# A minibinder on the helical face of a sugar transporter subunit

The target is subunit IIA of a PTS lactose/cellobiose transporter from an unclassified Faecalibacterium. Its binding site is a mostly helical surface, where exposed hydrophobic side chains lie beside a low stretch of glycine and alanine, with polar residues around the edge.

Target sequence: MDEKLLVTIFQIIGAAGSAKSNYMEAMAAAREGNFDEIDRLLKEGDDFYKEAHDIHIDLLGMQDSEEGLPTSLILIHAEDQMMSAEQTRMMAEEFIYLYKDKYGVKD

Starting binder, 71 residues: SMTIEELIKELIRFAQPGELRPSERAKELLAELSKKAEEYLAKATGPEEKKAGKTYVLLAKGFYYYIYNSN

The predicted pose of the binder on its target:
């Protein structure tokens, strides 16, 4: 597999993983009743997710090249990490809502 | 000692089809890459250096999540 392609795939994995990590930290903070950092953590996660999405779009553009975009387990893994981060974001919203209700926190 | 770019190239070899799964050597290279990437970003003063440093840190995280399969 082309080294440039692998580097791009690892950038997607890094960005998606970083997004998920921020969302997990936000949920952990909410569980402990610490709501001061949640907006920042979600925003940082969203910035990482946008970066993963933008890199992935550039990668998909390679499908029009003469070589095409080869299917590989590492590419599938990168896409799985993006889906995992997106799902974690949606769950984070639900858990944060529940913890805010539990602690009596108003927006 | 190895440069950031040499570390990336060696770590990519562990991800190539037909290569061995990540090993103690890959973990050692990742630790060095992570440290150098963070140091590079911390010393970055201009927008291009900051962009490069962020890219290196992101790559280190990508190898980390791949090698340790965690989040």
């Amino acid at each position: 597999m082309d080294e440039k392609l692998l580097v791009t795939i690892f950038q997607i994995i890094g960005a998606a993983g970083s997004a998920k990590s921020n969302y997990m930290e936000a949920m952990a903070a909410a569980r402990e009743g610490n709501f001061d950092e949640i907006d920042r953590l979600l925003k940082e996660g969203d910035d990482f997710y946008k970066e993963a999405h933008d890199i992935h779009i550039d990668l998909l553009g390679m499908q029009d090249s003469e070589e095409g975009l080869p299917t590989s387990l590492i590419l599938i893994h990168a896409e799985d990490q993006m889906m995992s981060a997106e799902q974690t974001r949606m769950m984070a919203e639900e858990f944060i809502y529940l913890y805010k209700d539990k602690y009596g926190v108003k927006d | 000692s190895m440069t950031i770019e040499e570390l990336i190239k060696e770590l990519i070899r562990f991800a190539q089809p037909g290569e061995l799964r990540p090993s103690e050597r890959a973990k050692e290279l990742l630790a060095e890459l992570s440290k150098k990437a963070e140091e590079y970003l911390a010393k970055a003063t201009g927008p291009e250096e900051k962009k490069a440093g962020k890219t290196y840190v992101l790559l280190a995280k990508g190898f980390y999540y791949y090698i340790y399969n965690s989040n």

All structures and effects on binding described here are computed predictions, plausible but not measured.

In the starting design, the binder's helix 1 brings Ile12, Ala15 and Gln16 to the target's N-terminal region, from Met1 to Phe10. From helix 3, Leu59, Phe63 and Tyr66 also meet target Phe10, while Leu58 and Tyr65 lie over the stretch around target Gly14. Every substitution is in the binder, and each mutant is made from, and compared with, the best design so far.

## The face of helix 3

With K61Q, computed binding goes down. Binder Lys61 only grazes the target's Gly14 and Ser18, whereas glutamine settles against Gly14. The closer contact does not explain the decline, though losing the positive charge may matter against an acidic target. Lysine stays.

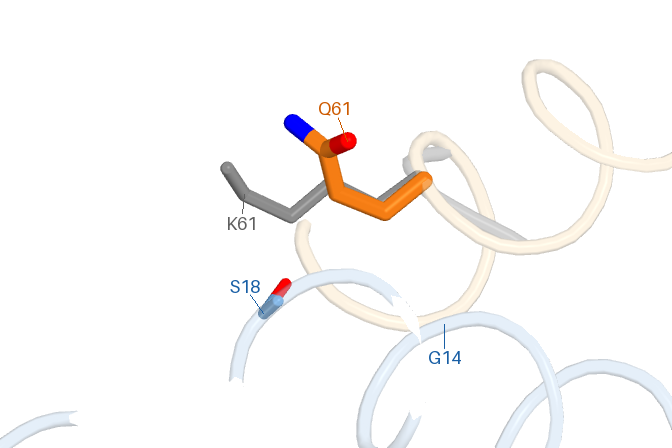
K61Q near target Gly14 and Ser18, with the old side chain gray, the new one orange and the target's residues blue. The close-ups each come from a single predicted structure, whose polar contacts are dashed; the text follows the consensus of the predictions, so the two can differ.

Pairing F63I with Y65N lowers computed binding. Isoleucine still meets target Phe10. Asparagine keeps target Ile13 and hydrogen-bonds to His77, but gives up the tyrosine's cover of Gly14 and Gly17 and its bond to the Gly17 backbone. Helix 1 also loses contact with target Leu6 and Val7, so the cost may be spread across the interface. Neither change is kept.

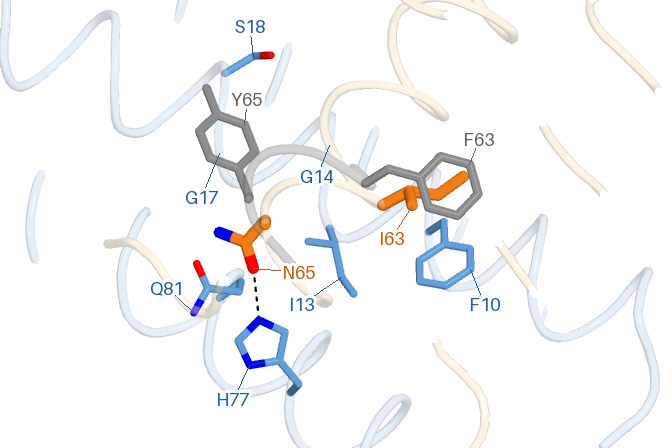
Y65N and F63I, with target residues including Phe10, Ile13, Gly17 and His77.

The mutant carrying L59H and Y65I sends computed binding far down. It cannot be placed reliably on the target, so its contacts are unknown. Binder Leu59 had rested against target Val7, Phe10 and Gln11, a largely nonpolar setting that may suit histidine poorly. Tyr65's contacts along the same target helix are also at stake, and the two effects cannot be separated.

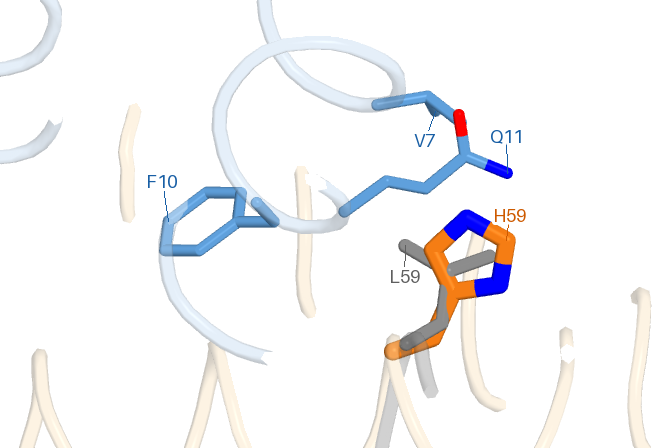
L59H beside target Val7, Phe10 and Gln11.

## Positions 15, 58 and 62

Computed binding goes down with A15M and L58N. Methionine, in helix 1, adds target Leu6 to the alanine's contact with Phe10, but binder Ile12 loses its own contact with that ring. In helix 3, Leu58 had spanned target Gln11, Gly14, Ala15, Phe48 and Glu51; asparagine touches only Ala15 and hydrogen-bonds to Glu51. That bond, and another from binder Lys61 to target Ser18, apparently fail to repay the lost nonpolar contact.

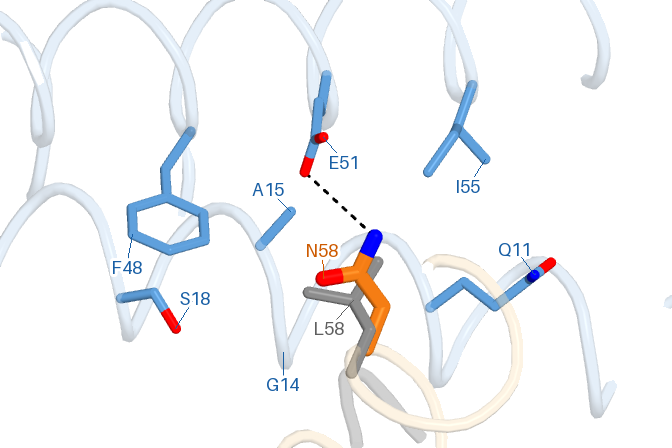
L58N among target residues including Gln11, Ala15, Phe48 and Glu51.

A15Y with G62D brings a large fall in computed binding. No dependable model of the complex emerges. Both original residues are small: binder Ala15 touches target Phe10, and Gly62 just skims Phe10, Ile13 and Gly14. A tyrosine may not fit, and an aspartate would press a charge against a nonpolar surface. Either could be responsible, and both are discarded.

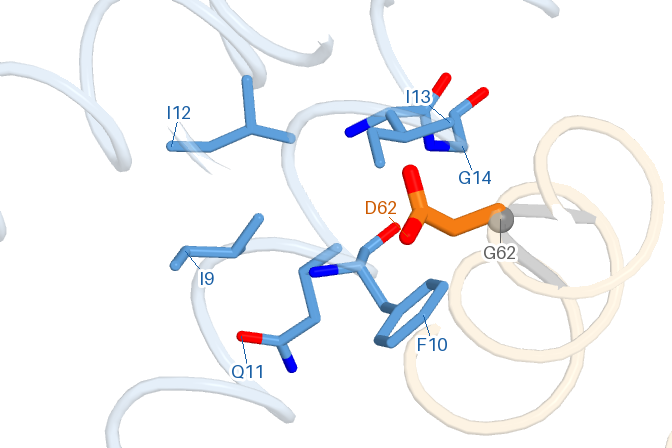
G62D overlaid on the earlier design's pose, with target residues including Phe10, Ile13 and Gly14.

## A binder loop and the nonpolar side chains of helix 3

P22T makes computed binding go up. Neither proline nor threonine at this loop position keeps a lasting contact with the target, so the contacts offer no explanation. Threonine allows more backbone freedom and may let the loop settle differently. This mutant becomes the best design so far.

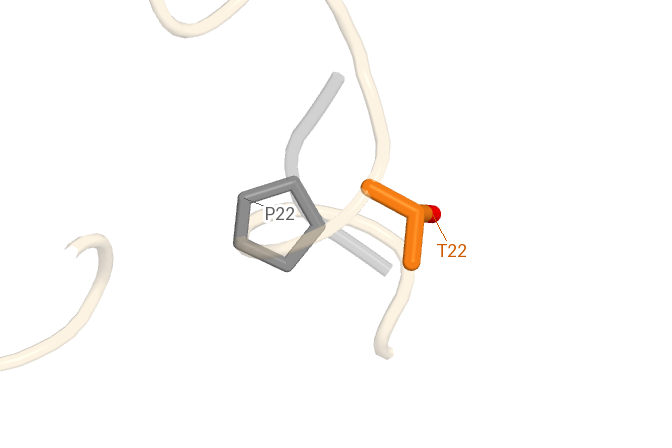
P22T, with no target residue near enough to be drawn.

When L59I and F63I are made together, computed binding rises. Ile59 keeps target Val7 and Gln11 but leaves Phe10, while Ile63 takes over the phenylalanine's contact with that ring. Binder Tyr65 gains contact with target Ile13, and Gln16 loses Leu6. The branched side chains may seat the helix a little differently, but neither can be credited alone. Both are carried forward.

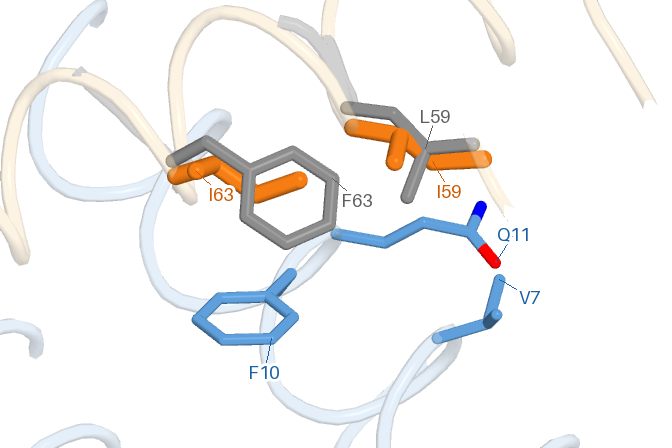
L59I and F63I with target Val7, Phe10 and Gln11.

The combination of P17A, L30S and L58I raises computed binding. Positions 17, in helix 1, and 30, in helix 2, stay clear of the target. In the best design so far, Leu58 meets target Ala15, Phe48 and Glu51; isoleucine exchanges Glu51 for Gln11 and Gly14. That shift could help, as could removing a proline from a helix. All three substitutions are kept.

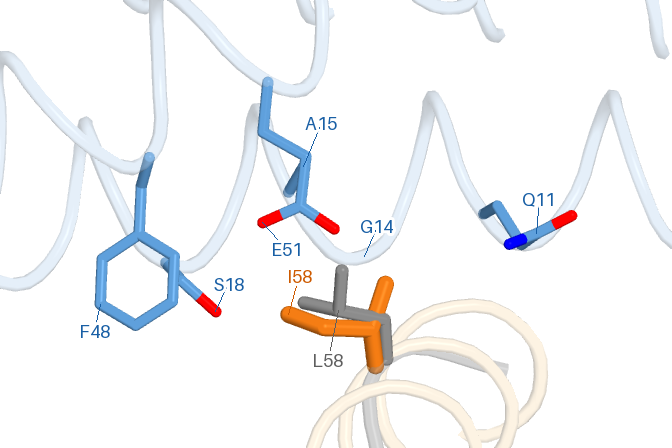
L58I with target residues including Gln11, Gly14, Ala15 and Phe48.

## Around the target's N-terminus and Phe10

Q16E, K35E and I63F together leave computed binding about unchanged. Glutamate at 16 trades a hydrogen bond to the target's Met1 backbone for contact with Leu6. Position 35, in helix 2, stays away from the target, and Phe63 meets Phe10 as isoleucine did. The salt bridge from binder Lys9 to target Glu3 disappears, as does Tyr65's contact with Ile13, suggesting that neither is essential. The mutant is not adopted.

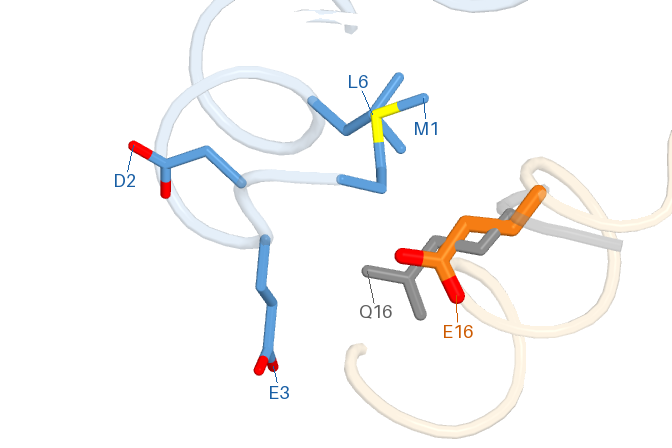
Q16E near target Met1, Asp2, Glu3 and Leu6.

Restoring the starting residues with I58L, I59L and I63F keeps computed binding roughly level. Leu58 swaps target Gln11 for Glu51, Leu59 regains Phe10, and Phe63 stays on that ring, while binder Tyr65 slips off Ile13. Either hydrophobic set seems to serve, so the earlier gains may owe much to the substitutions that do not touch the target. The isoleucines remain.

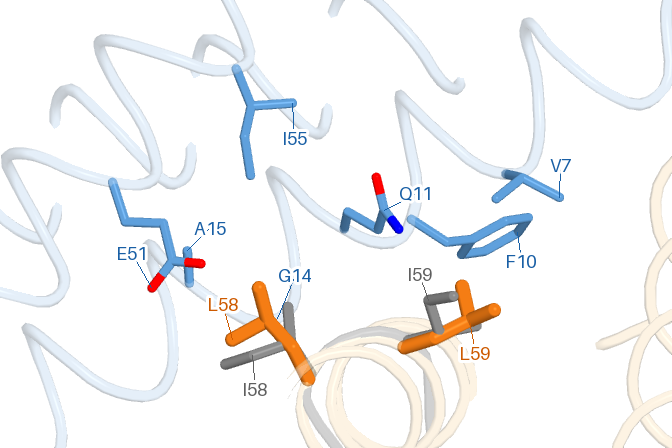
I58L and I59L with target residues including Val7, Phe10, Gln11 and Glu51.

## Positions 65 and 66

Y66F makes little difference to computed binding. Both rings lie against target Phe10, Ile74 and His77, which suggests that the ring does the work and the hydroxyl adds little. Tyrosine is retained.

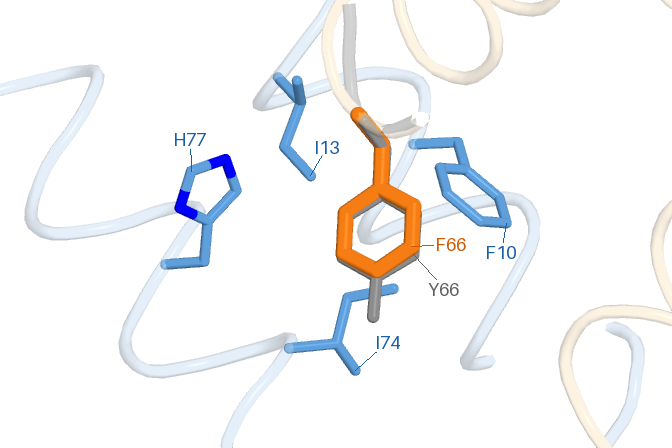
Y66F with target Phe10, Ile13, Ile74 and His77.

Computed binding holds about steady with I4V, I63F and Y65D. Position 4, in helix 1, is out of contact, and position 63 keeps target Phe10. Aspartate only brushes target Ile13 and Gly17, where tyrosine had covered both and Gly14. Binder Lys61 now reaches those glycines and Gln16 reaches Leu6, perhaps compensating, though the Lys9 salt bridge and Ile12's contact with Phe10 are lost. The best design so far stands.

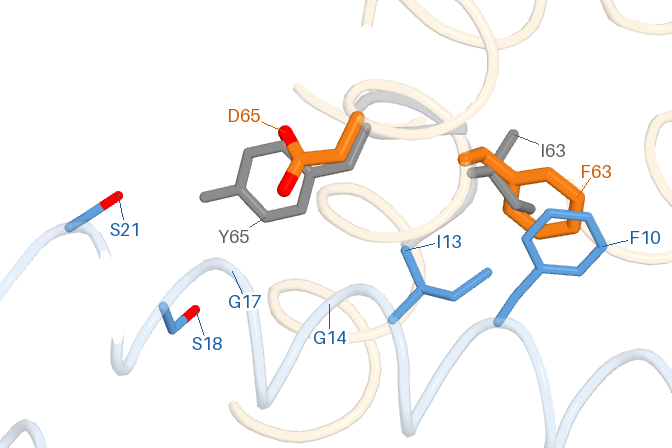
Y65D and I63F with target residues including Phe10, Ile13, Gly14 and Gly17.

## Helices 1 and 3 together

Under I12S, K61G and Y66W, computed binding drops steeply. Binder Ile12 had touched target Glu3, Leu6, Val7 and Phe10; serine retains only Glu3. Gly61 remains marginal to the interface, although glycine tends to destabilize a helix. Tryptophan keeps the tyrosine's partners and adds target Leu73, and helix 1 picks up other contacts with Glu3 and Leu6. Losing the isoleucine's nonpolar bulk is a plausible cause, but this mutant does not isolate it.

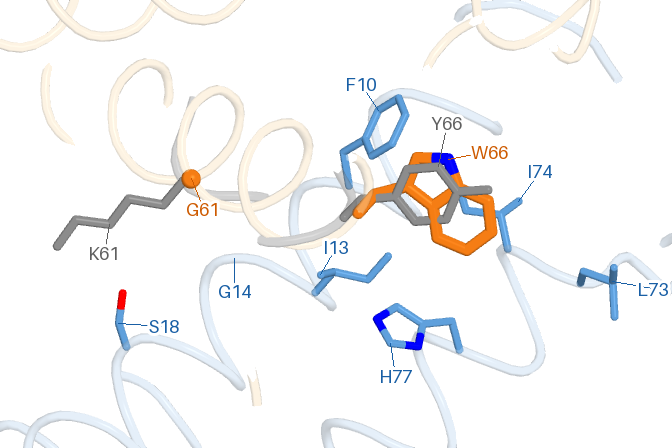
Y66W and K61G with target residues including Phe10, Gly14, Leu73 and His77.

I12E, Q16M and Y65R take computed binding far down. The prediction gives no trustworthy arrangement of the two proteins. Glutamate would put a negative charge beside target Glu3 and the nonpolar Leu6, Val7 and Phe10. Methionine cannot make Gln16's side-chain hydrogen bond to target Met1, and arginine replaces the ring over Ile13. Position 12 is a reasonable suspect, though any of the three may contribute.

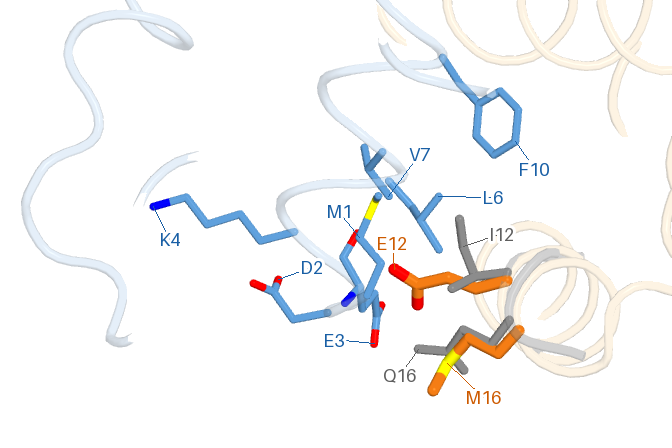
I12E and Q16M overlaid on the earlier design's pose, with target residues including Met1, Glu3, Leu6, Val7 and Phe10.

For the mutant with Q16M, R21Y and I58S, computed binding goes down. Met16 touches target Glu3 instead of bonding to Met1, and in the loop Tyr21 loses the arginine's faint contact with His77. Ser58 keeps target Gln11 and Ala15 and hydrogen-bonds to Glu51, but leaves Gly14 and Phe48. As with asparagine, a polar residue here gains Glu51 as a bonding partner and gives up Phe48, which looks like a poor trade, though neither was tried alone.

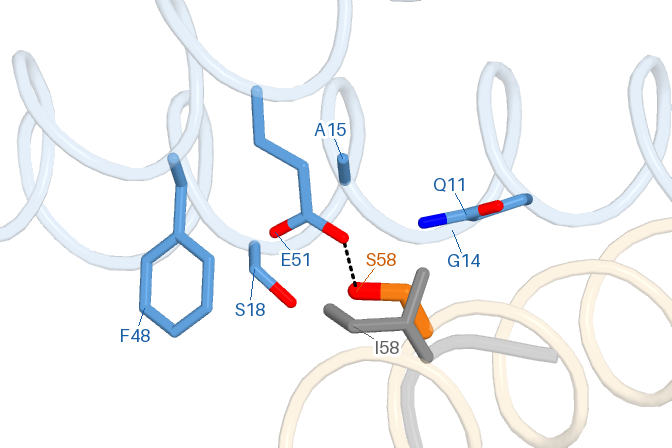
I58S with target residues including Gln11, Ala15, Phe48 and Glu51.

## Positions 59, 65 and 66

I59G with Y66F produces a sharp drop in computed binding. The binder no longer has a well-defined position on the target. Because Y66F alone changed little, the glycine is the likely cause. It removes the side chain that lay against target Val7 and Gln11, and it may also loosen helix 3.

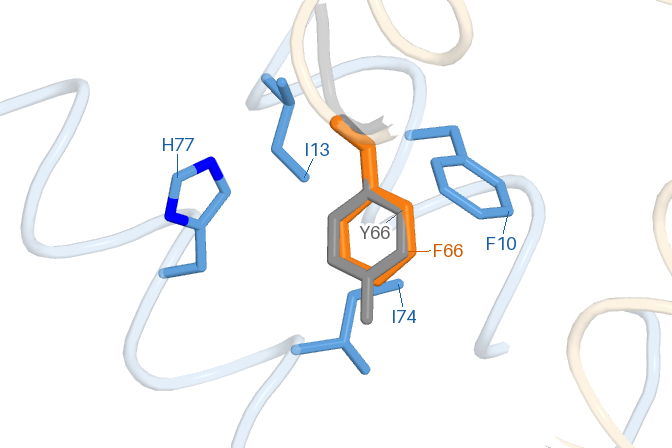
Y66F overlaid on the earlier design's pose, with target Phe10, Ile13, Ile74 and His77.

With Y65N and Y66F, computed binding stays much the same. Phe66 keeps the tyrosine's contacts. Asn65 leaves target Gly14 and Gly17 but still touches Ile13, and it hydrogen-bonds to His77 and Gln81. The same asparagine accompanied a decline in an earlier design, so its effect may depend on its surroundings. Neither substitution is kept.

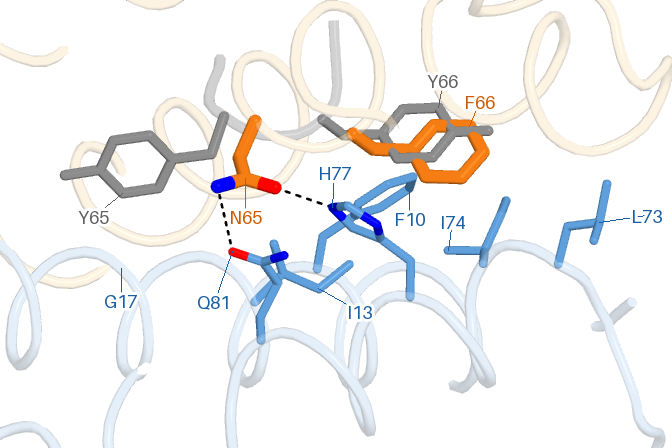
Y65N and Y66F with target residues including Phe10, Ile13, His77 and Gln81.

## What the target asks of a binder

The best design overall carries P17A, P22T, L30S, L58I, L59I and F63I. Its computed binding is far above that of the starting design, and its interface is predicted with confidence.

Final binder: SMTIEELIKELIRFAQAGELRTSERAKELSAELSKKAEEYLAKATGPEEKKAGKTYVIIAKGIYYYIYNSN

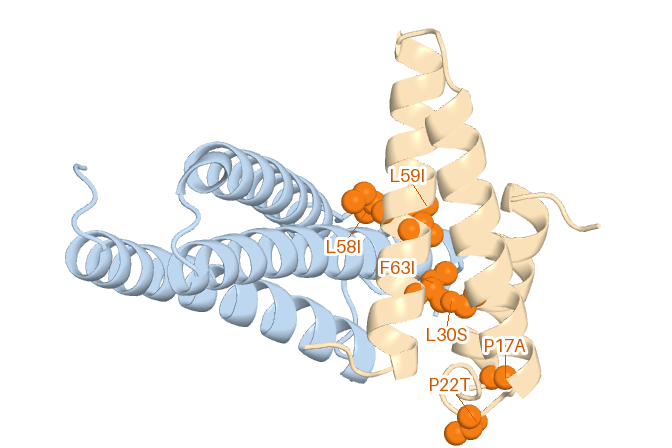
The final complex, with the target pale blue, the binder pale orange and the side chains that differ from the start shown as orange spheres.

The predictions favor a nonpolar enclosure of target Phe10, formed by binder Ile12, Ala15, Leu20, isoleucine or phenylalanine at 63, and tyrosine or phenylalanine at 66. They also favor leucine or isoleucine at 58, reaching target Ala15 and Phe48, and at 59, against Val7 and Gln11.

The edge is more forgiving. Position 65 can accept asparagine or aspartate in some combinations, and the polar contacts with target Met1 and Glu3 appear dispensable, although lysine is preferred to glutamine at 61. Residues that do not touch the target deserve attention too, since threonine in place of Pro22 raises computed binding on its own.

The changes to avoid are glycine at 59 and, on evidence from combined substitutions, polar or charged residues at 12, 58 and 59, and bulk or charge at the small positions 15 and 62. In these models, a new hydrogen bond to target Glu51 does not appear to make up for lost hydrophobic contact.